# A nanobody at the surface of a fungal xylanase

The target is an endo-1,4-beta-xylanase from Dikarya, an enzyme that cleaves xylan; the chain shown may be one domain of it. The binding site combines a short strand, neighboring loops and helical surfaces.

Target sequence: MLNLVKQLQSEGVPIDGVGFQCHFIVGEIPGTFQQTLEQFTALGLEVAITELDIRMTLPATAASLAQQQKDYQTVVQACMNVKGCVGITLWDFTDKYSWVPSTFSGQGEACPWDQNLQKKPAYSGITTALA

Starting nanobody sequence: QVQLQESGGGLVQAGGSLRLSCATSTHISDLIILAWFRQAPGKEREFVAVLDWRRDSTDYANSVKNRFTISRDNAKNTVYLQMNSLKPEDTAVYYCAALESLFILRRKDFGFNWGQGTQVTVSS

This is the structural model for those sequences.
């Protein structure tokens, strides 16, 4: 994506921002995620996280839920640390409506609220990062 | 930020019916989720019914399925909970809730906005 944006700018194509879907897997957040956002803002662009969820292999465990909390915190914090990161949109708020179980067999529990609309540890990771 | 006000609670005999109303300060079409929750004394607030505007769909907690119906009147900016075949176990404070957005960049805007609640008491 970075090279494509540089090419478009060199060709005089007007580009103001880049969206990152951010369909992640618990325990697999790229260690360079914040740096990636910074590379695009260094080009004068705004960035946004547009479709955030962080899925896990089912069944969920206390360990995977705790890791999901840390991962949501990491992703949200990365945007909060980057001045040109202008938005974060969840790809749903509750596991009841998540696309993940029908798309990725054996995976799910990707959202900050569970299927009964109760807050998961992930919710606290988000609010900590937004503080 | 949306303001929510519940009404229609009261005392009713088991087997009876009540209809709760929730007036919203904004157009209902500006909200993505409308829901009812309830909280009995000494218990956690629990999900009762949800209306997902994006999917034009409804769903219910198992304990109220086929007895309760969530609906809306867009012209009146009002959400309803029709409660039929009421049981003493339905006794609780009922809360209307709304989710305005999936955008989470602002801390105060993340999560449900809640009404003040209305008491429903079902006597045997």
């Amino acid at each position: 994506m970075l090279n494509l944006v540089k090419q478009l700018q060199s060709e005089g194509v007007p580009i103001d921002g880049v969206g990152f879907q951010c369909h992640f897997i618990v325990g697999e957040i790229p260690g360079t995620f914040q740096q990636t956002l910074e590379q695009f803002t260094a080009l004068g662009l705004e960035v946004a996280i547009t479709e955030l969820d962080i899925r896990m292999t089912l069944p969920a465990t206390a360990a995977s839920l705790a890791q999901q909390q840390k991962d949501y915190q990491t992703v949200v914090q990365a945007c909060m640390n980057v001045k040109g990161c202008v938005g974060i949109t969840l790809w749903d708020f509750t596991d009841k409506y998540s696309w993940v179980p029908s798309t990725f067999s054996g995976q799910g529990e990707a959202c900050p609220w569970d299927q009964n609309l109760q807050k998961k540890p992930a919710y606290s990771g988000i609010t900590t990062a937004l503080a | 930020q949306v303001q929510l006000q519940e009404s229609g609670g009261g005392l009713v005999q088991a087997g009876g019916s009540l209809r709760l109303s929730c007036a919203t300060s904004t157009h209902i079409s500006d909200l993505i989720i409308l829901a009812w929750f309830r909280q009995a004394p000494g218990k956690e607030r629990e999900f009762v019914a949800v209306l997902d505007w994006r999917r034009d769909s409804t769903d219910y907690a198992n304990s109220v399925k086929n007895r309760f119906t969530i609906s809306r009147d867009n012209a009146k900016n009002t959400v309803y909970l029709q409660m039929n075949s009421l049981k003493p176990e339905d006794t609780a404070v009922y809360y209307c809730a709304a989710l305005e957005s999936l955008f989470i960049l602002r801390r105060k805007d993340f999560g449900f906005n809640w009404g003040q609640g209305t008491q429903v008491t079902v006597s045997s």

Numbering is sequential along each chain, not by antibody convention. All structures and outcomes here are computed, and none reflects a measured affinity. Each variant makes one replacement in the incumbent, the best nanobody so far.

## CDR3 along the strand and helices

By the model's reckoning, the Phe103Glu variant binds more strongly than the starting design. The binder's phenylalanine rests against target Thr89, whereas glutamate hydrogen-bonds to that residue and to the Ile88 backbone, while lying against Gly87 and Ile88. A slimmer side chain may suit this strand better than an aromatic ring. Glu103 is carried forward.

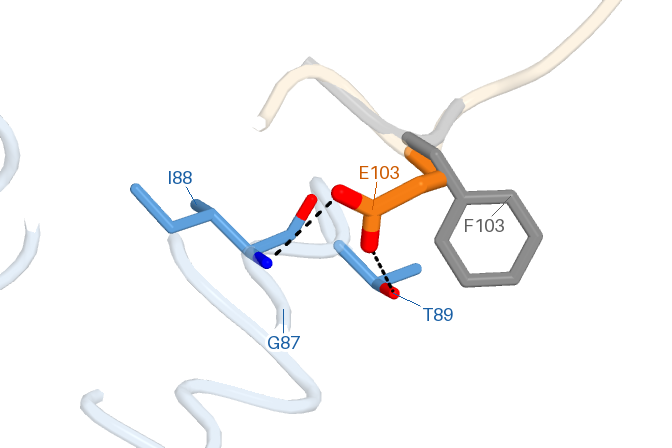
Phe103Glu beside target Gly87, Ile88 and Thr89, with the old side chain gray, the new one orange and target residues blue. In every panel, a dashed line is a polar contact in that particular model; the discussion ignores those that don't recur across predictions.

For Arg106Glu, the computed verdict is neutral. Arginine only grazes target Lys83, Cys85 and Val86, and glutamate finds no lasting partner. Charge seems to matter little at this edge, and the incumbent stands.

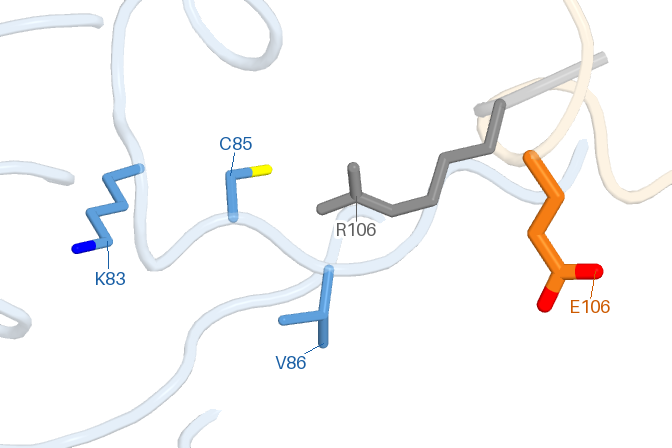
Arg106Glu near target Lys83, Cys85 and Val86.

In the Asp109Lys variant, the predicted interaction is strengthened. Neither side chain holds a steady contact with the target, but the binder's adjacent Phe110 now reaches helical Thr127 and Leu130, while a few contacts elsewhere lapse. The benefit may be indirect, through the way the loop sits. Lys109 joins the incumbent.

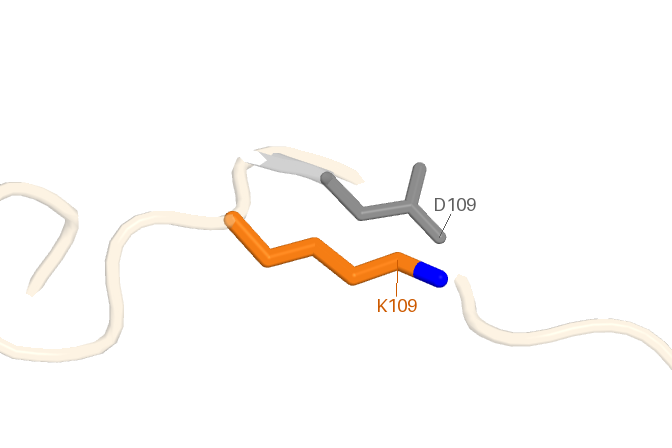
Asp109Lys, with no target residue close enough to draw.

When Gly111His is introduced, modelled binding weakens. Glycine brushes target Trp113 and Tyr123, and histidine only the latter. Binder Phe110 gives up Thr127 and Leu130 and meets Phe93 instead. A bulky ring may disturb a loop that glycine leaves free to bend, and glycine stays.

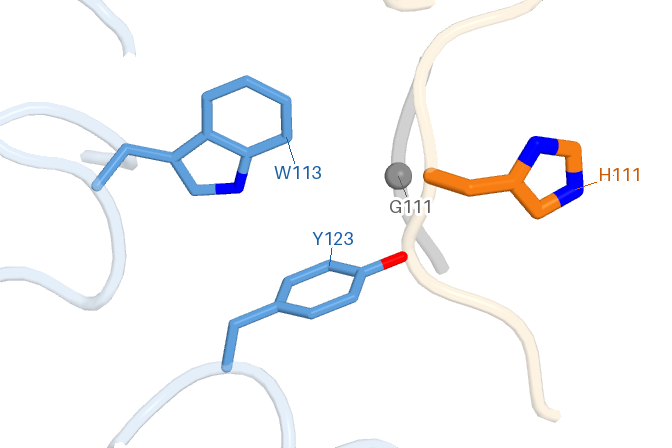
Gly111His near target Trp113 and Tyr123.

## CDR2 and the Lys96 side

With Asp59Pro, the binder is expected to bind far less tightly. Aspartate forms a salt bridge with target Lys96; proline touches Lys96 and Tyr97 but offers no charge. Binder Phe47 also loses Lys96, and Val50 loses Leu117. The missing ion pair and proline's backbone constraint could both contribute. Asp59 remains.

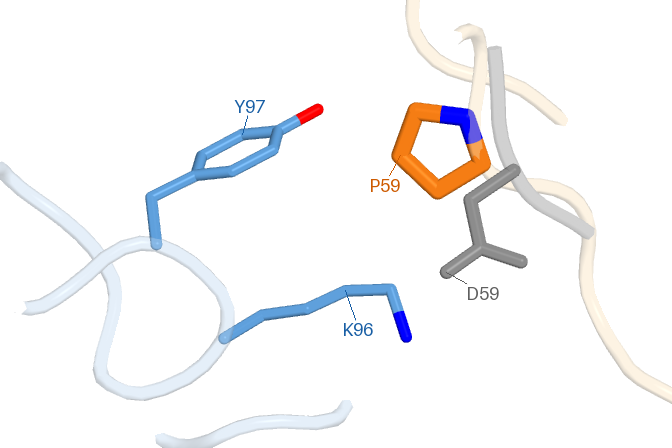
Asp59Pro beside target Lys96 and Tyr97.

The model rates Trp53Phe a stronger binder than the incumbent. Neither ring makes steady contact with the target, yet other binder residues gain partners: Ile32 meets Phe93, Val50 meets Lys96, and Phe112 meets Leu117. The smaller ring perhaps lets the surrounding loops settle closer. Phe53 is kept.

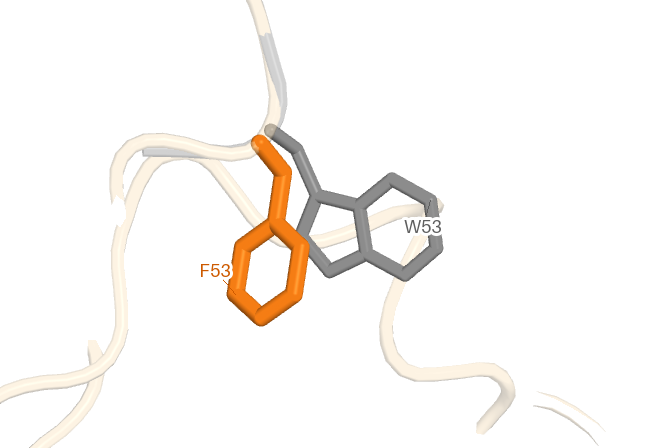
Trp53Phe, with no target residue near enough to show.

## The aromatic patch and adjoining strand

For Phe112Val, the predicted verdict is a large loss. This CDR3 phenylalanine spans target Phe93, Trp113 and Leu117, while valine reaches only Trp113. Hydrophobic character alone appears insufficient, since the patch calls for a side chain broad enough to cover it. Phe112 stays.

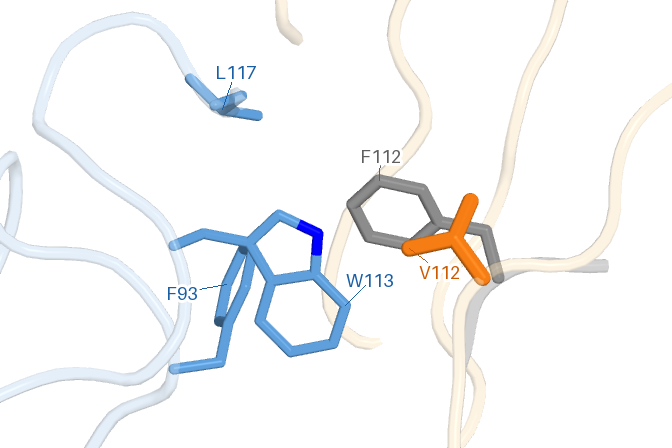
Phe112Val among target Phe93, Trp113 and Leu117.

In the Glu103Leu variant, the computed interaction is preserved. Leucine gives up glutamate's hydrogen bond to the target's Ile88 backbone and leans on Thr89, while binder Ile104 gains Ile126 and Leu130. The hydrogen bond thus seems dispensable, and the earlier gain here may owe more to removing phenylalanine. The incumbent keeps Glu103.

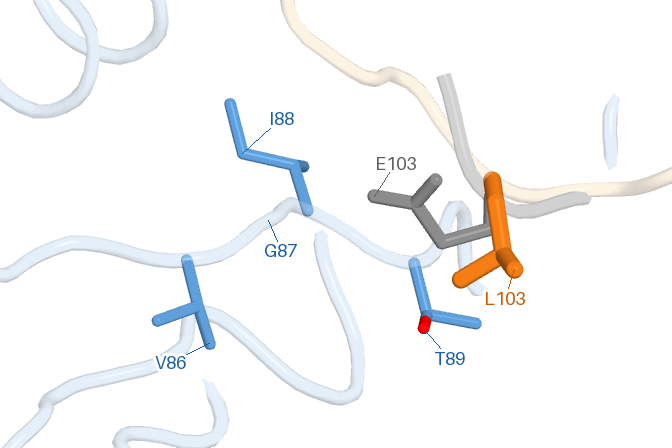
Glu103Leu along target Val86, Gly87, Ile88 and Thr89.

Introducing Asp52Tyr into CDR2 greatly weakens predicted binding. Both side chains lie against target Tyr97, but with tyrosine, binder Arg54 loses its salt bridge to Asp92 and Val50 loses Lys96. The larger ring probably displaces its neighbors, so aspartate is retained.

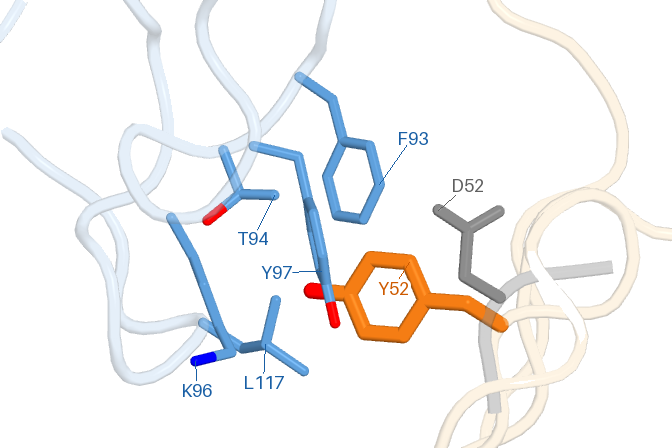
Asp52Tyr amid target Phe93, Thr94, Lys96, Tyr97 and Leu117.

## CDR3 from the Leu90 loop to the helices

With Leu102Asn, the binder is expected to hold less tightly. The main-chain hydrogen bond to target Leu90 survives, and asparagine adds a side-chain bond to that backbone. However, leucine's packing against Asp92 and Phe93 disappears, as does the salt bridge from binder Arg54 to Asp92. The polar bond apparently cannot repay these losses, and the variant is set aside.

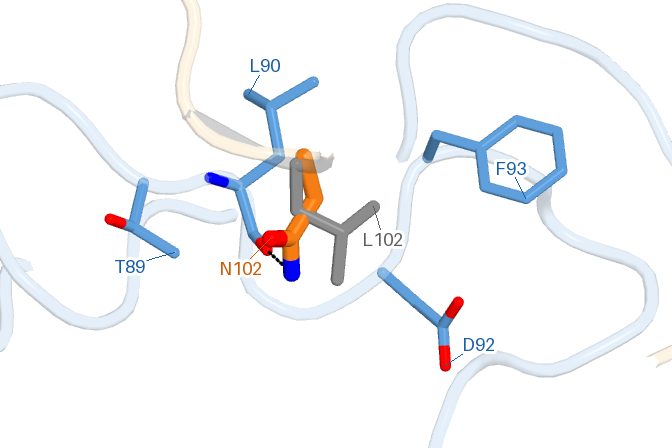
Leu102Asn beside target Thr89, Leu90, Asp92 and Phe93.

By the model's reckoning, Leu102Phe is a far weaker binder than the incumbent. Phenylalanine keeps leucine's contacts and also presses on target Leu90, although binder Ile32 loses Phe93. The contacts hardly explain so large a drop; the rigid ring may simply fit poorly. Leu102 remains.

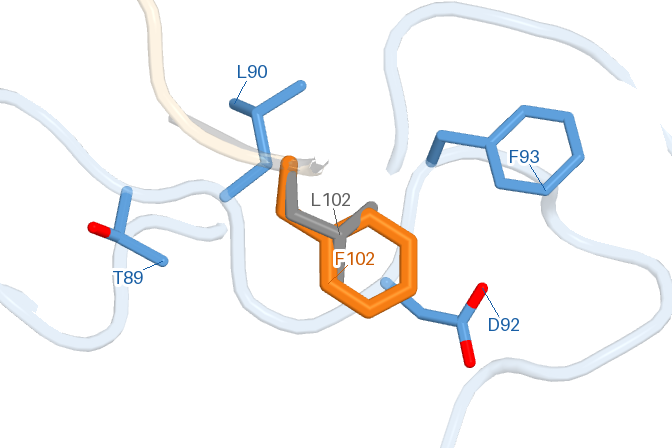
Leu102Phe beside target Thr89, Leu90, Asp92 and Phe93.

Gly111Asp receives a neutral verdict in the calculation. Where glycine skims target Trp113 and Tyr123, aspartate forms a salt bridge with Lys119. Binder Phe110 meanwhile trades Thr127 and Leu130 for Leu90. The ion pair plausibly offsets the cost of adding a side chain, and the incumbent is unchanged.

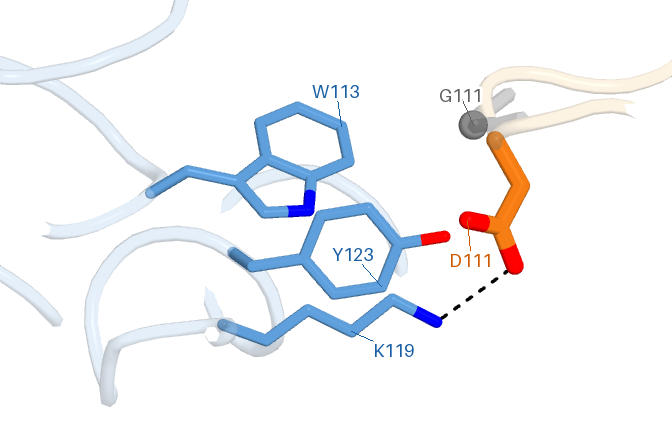
Gly111Asp near target Trp113, Lys119 and Tyr123.

In the Gly111Val variant, the modelled interaction is greatly weakened. Valine just brushes target Tyr123, and binder Phe110 shifts as it does with aspartate, so that shift alone cannot explain the outcome. Valine has no compensating charge, and its branching close to the backbone may strain the loop more than histidine does. Gly111 is retained.

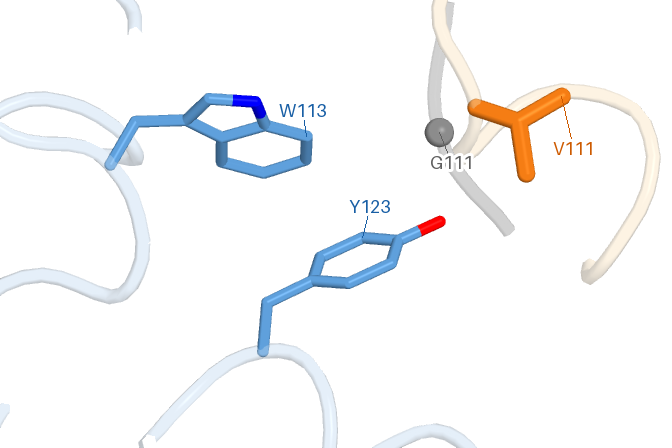
Gly111Val near target Trp113 and Tyr123.

When Arg107Asn is introduced, predicted binding is essentially unchanged. Arginine touches target Leu130 and Ala131 in the starting design but has no steady partner in the incumbent, and asparagine has none either. With little apparently at stake, Arg107 stays.

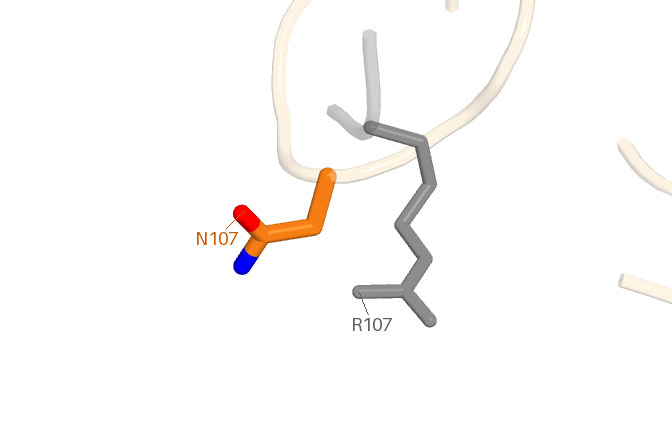
Arg107Asn, with no target residue within drawing range.

## CDR1 near Phe93 and Leu117

With Ile32Leu, the binder is expected to bind less tightly. Isoleucine rests on target Phe93, whereas leucine makes no steady contact, and binder Phe112 also loses Leu117. The two residues are isomers, which suggests that the position of the branch matters. Ile32 is kept.

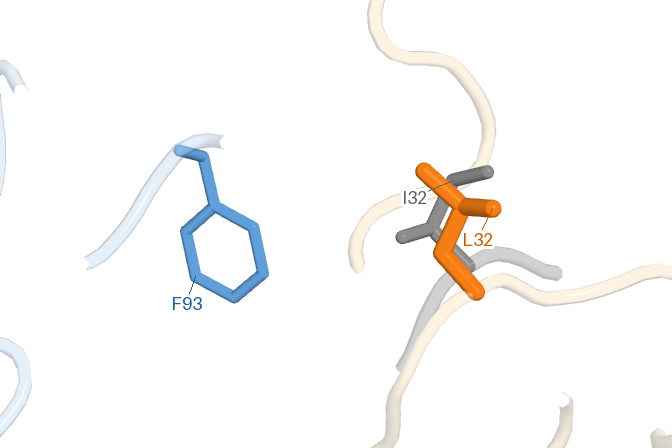
Ile32Leu near target Phe93.

The model judges Ala35Leu a far weaker binder than the incumbent. Either residue only grazes target Leu117, but with leucine, binder Ile32 loses Phe93, framework Phe37 loses Leu117, and framework Arg45 loses its backbone hydrogen bond to Gln118. The extra bulk likely wedges the surfaces apart, and alanine remains.

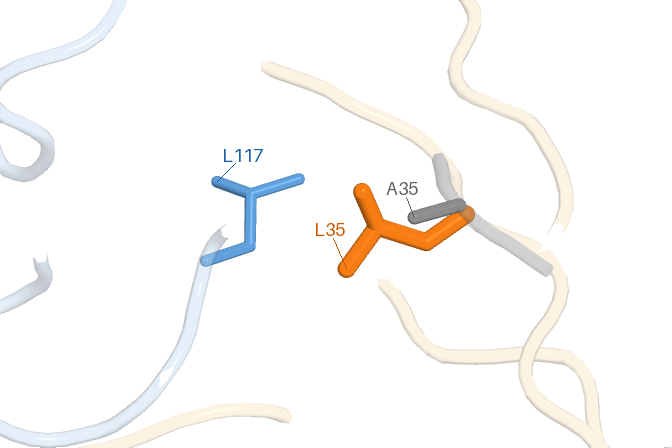
Ala35Leu near target Leu117.

## The interface as a whole

The best design overall carries Trp53Phe, Phe103Glu and Asp109Lys. It is predicted to bind far better than the starting nanobody, and its interface is modelled with confidence.

Final nanobody sequence: QVQLQESGGGLVQAGGSLRLSCATSTHISDLIILAWFRQAPGKEREFVAVLDFRRDSTDYANSVKNRFTISRDNAKNTVYLQMNSLKPEDTAVYYCAALESLEILRRKKFGFNWGQGTQVTVSS

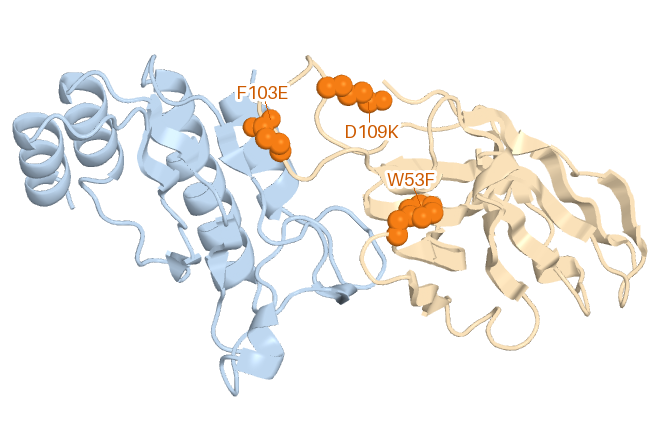
The final complex, with the target pale blue, the binder pale orange and side chains that differ from the start as orange spheres.

The predictions favor a binder whose CDR3 pairs main chain to main chain with the target, Leu102 with Leu90 and Ile104 with Ile88. Around that pairing they favor well-fitted hydrophobic side chains: leucine at 102 and isoleucine at 32 against target Phe93, and phenylalanine at 112 across Phe93, Trp113 and Leu117. Binder Phe110 covers the helical face, and framework Phe37 and Phe47 meet Leu117, though these positions are not varied.

CDR2 supplies complementary charge, with Asp59 facing target Lys96, and Arg54 and Arg55 facing Asp92. Away from direct contact, the model prefers Phe53 and Lys109. It accepts glutamate or leucine at binder position 103, glycine or aspartate at 111, and the replacements tried at 106 and 107.

The predictions argue against added bulk at binder positions 35 and 52, a polar or aromatic residue at 102, histidine or valine at 111, leucine at 32, proline at 59 and a small side chain at 112.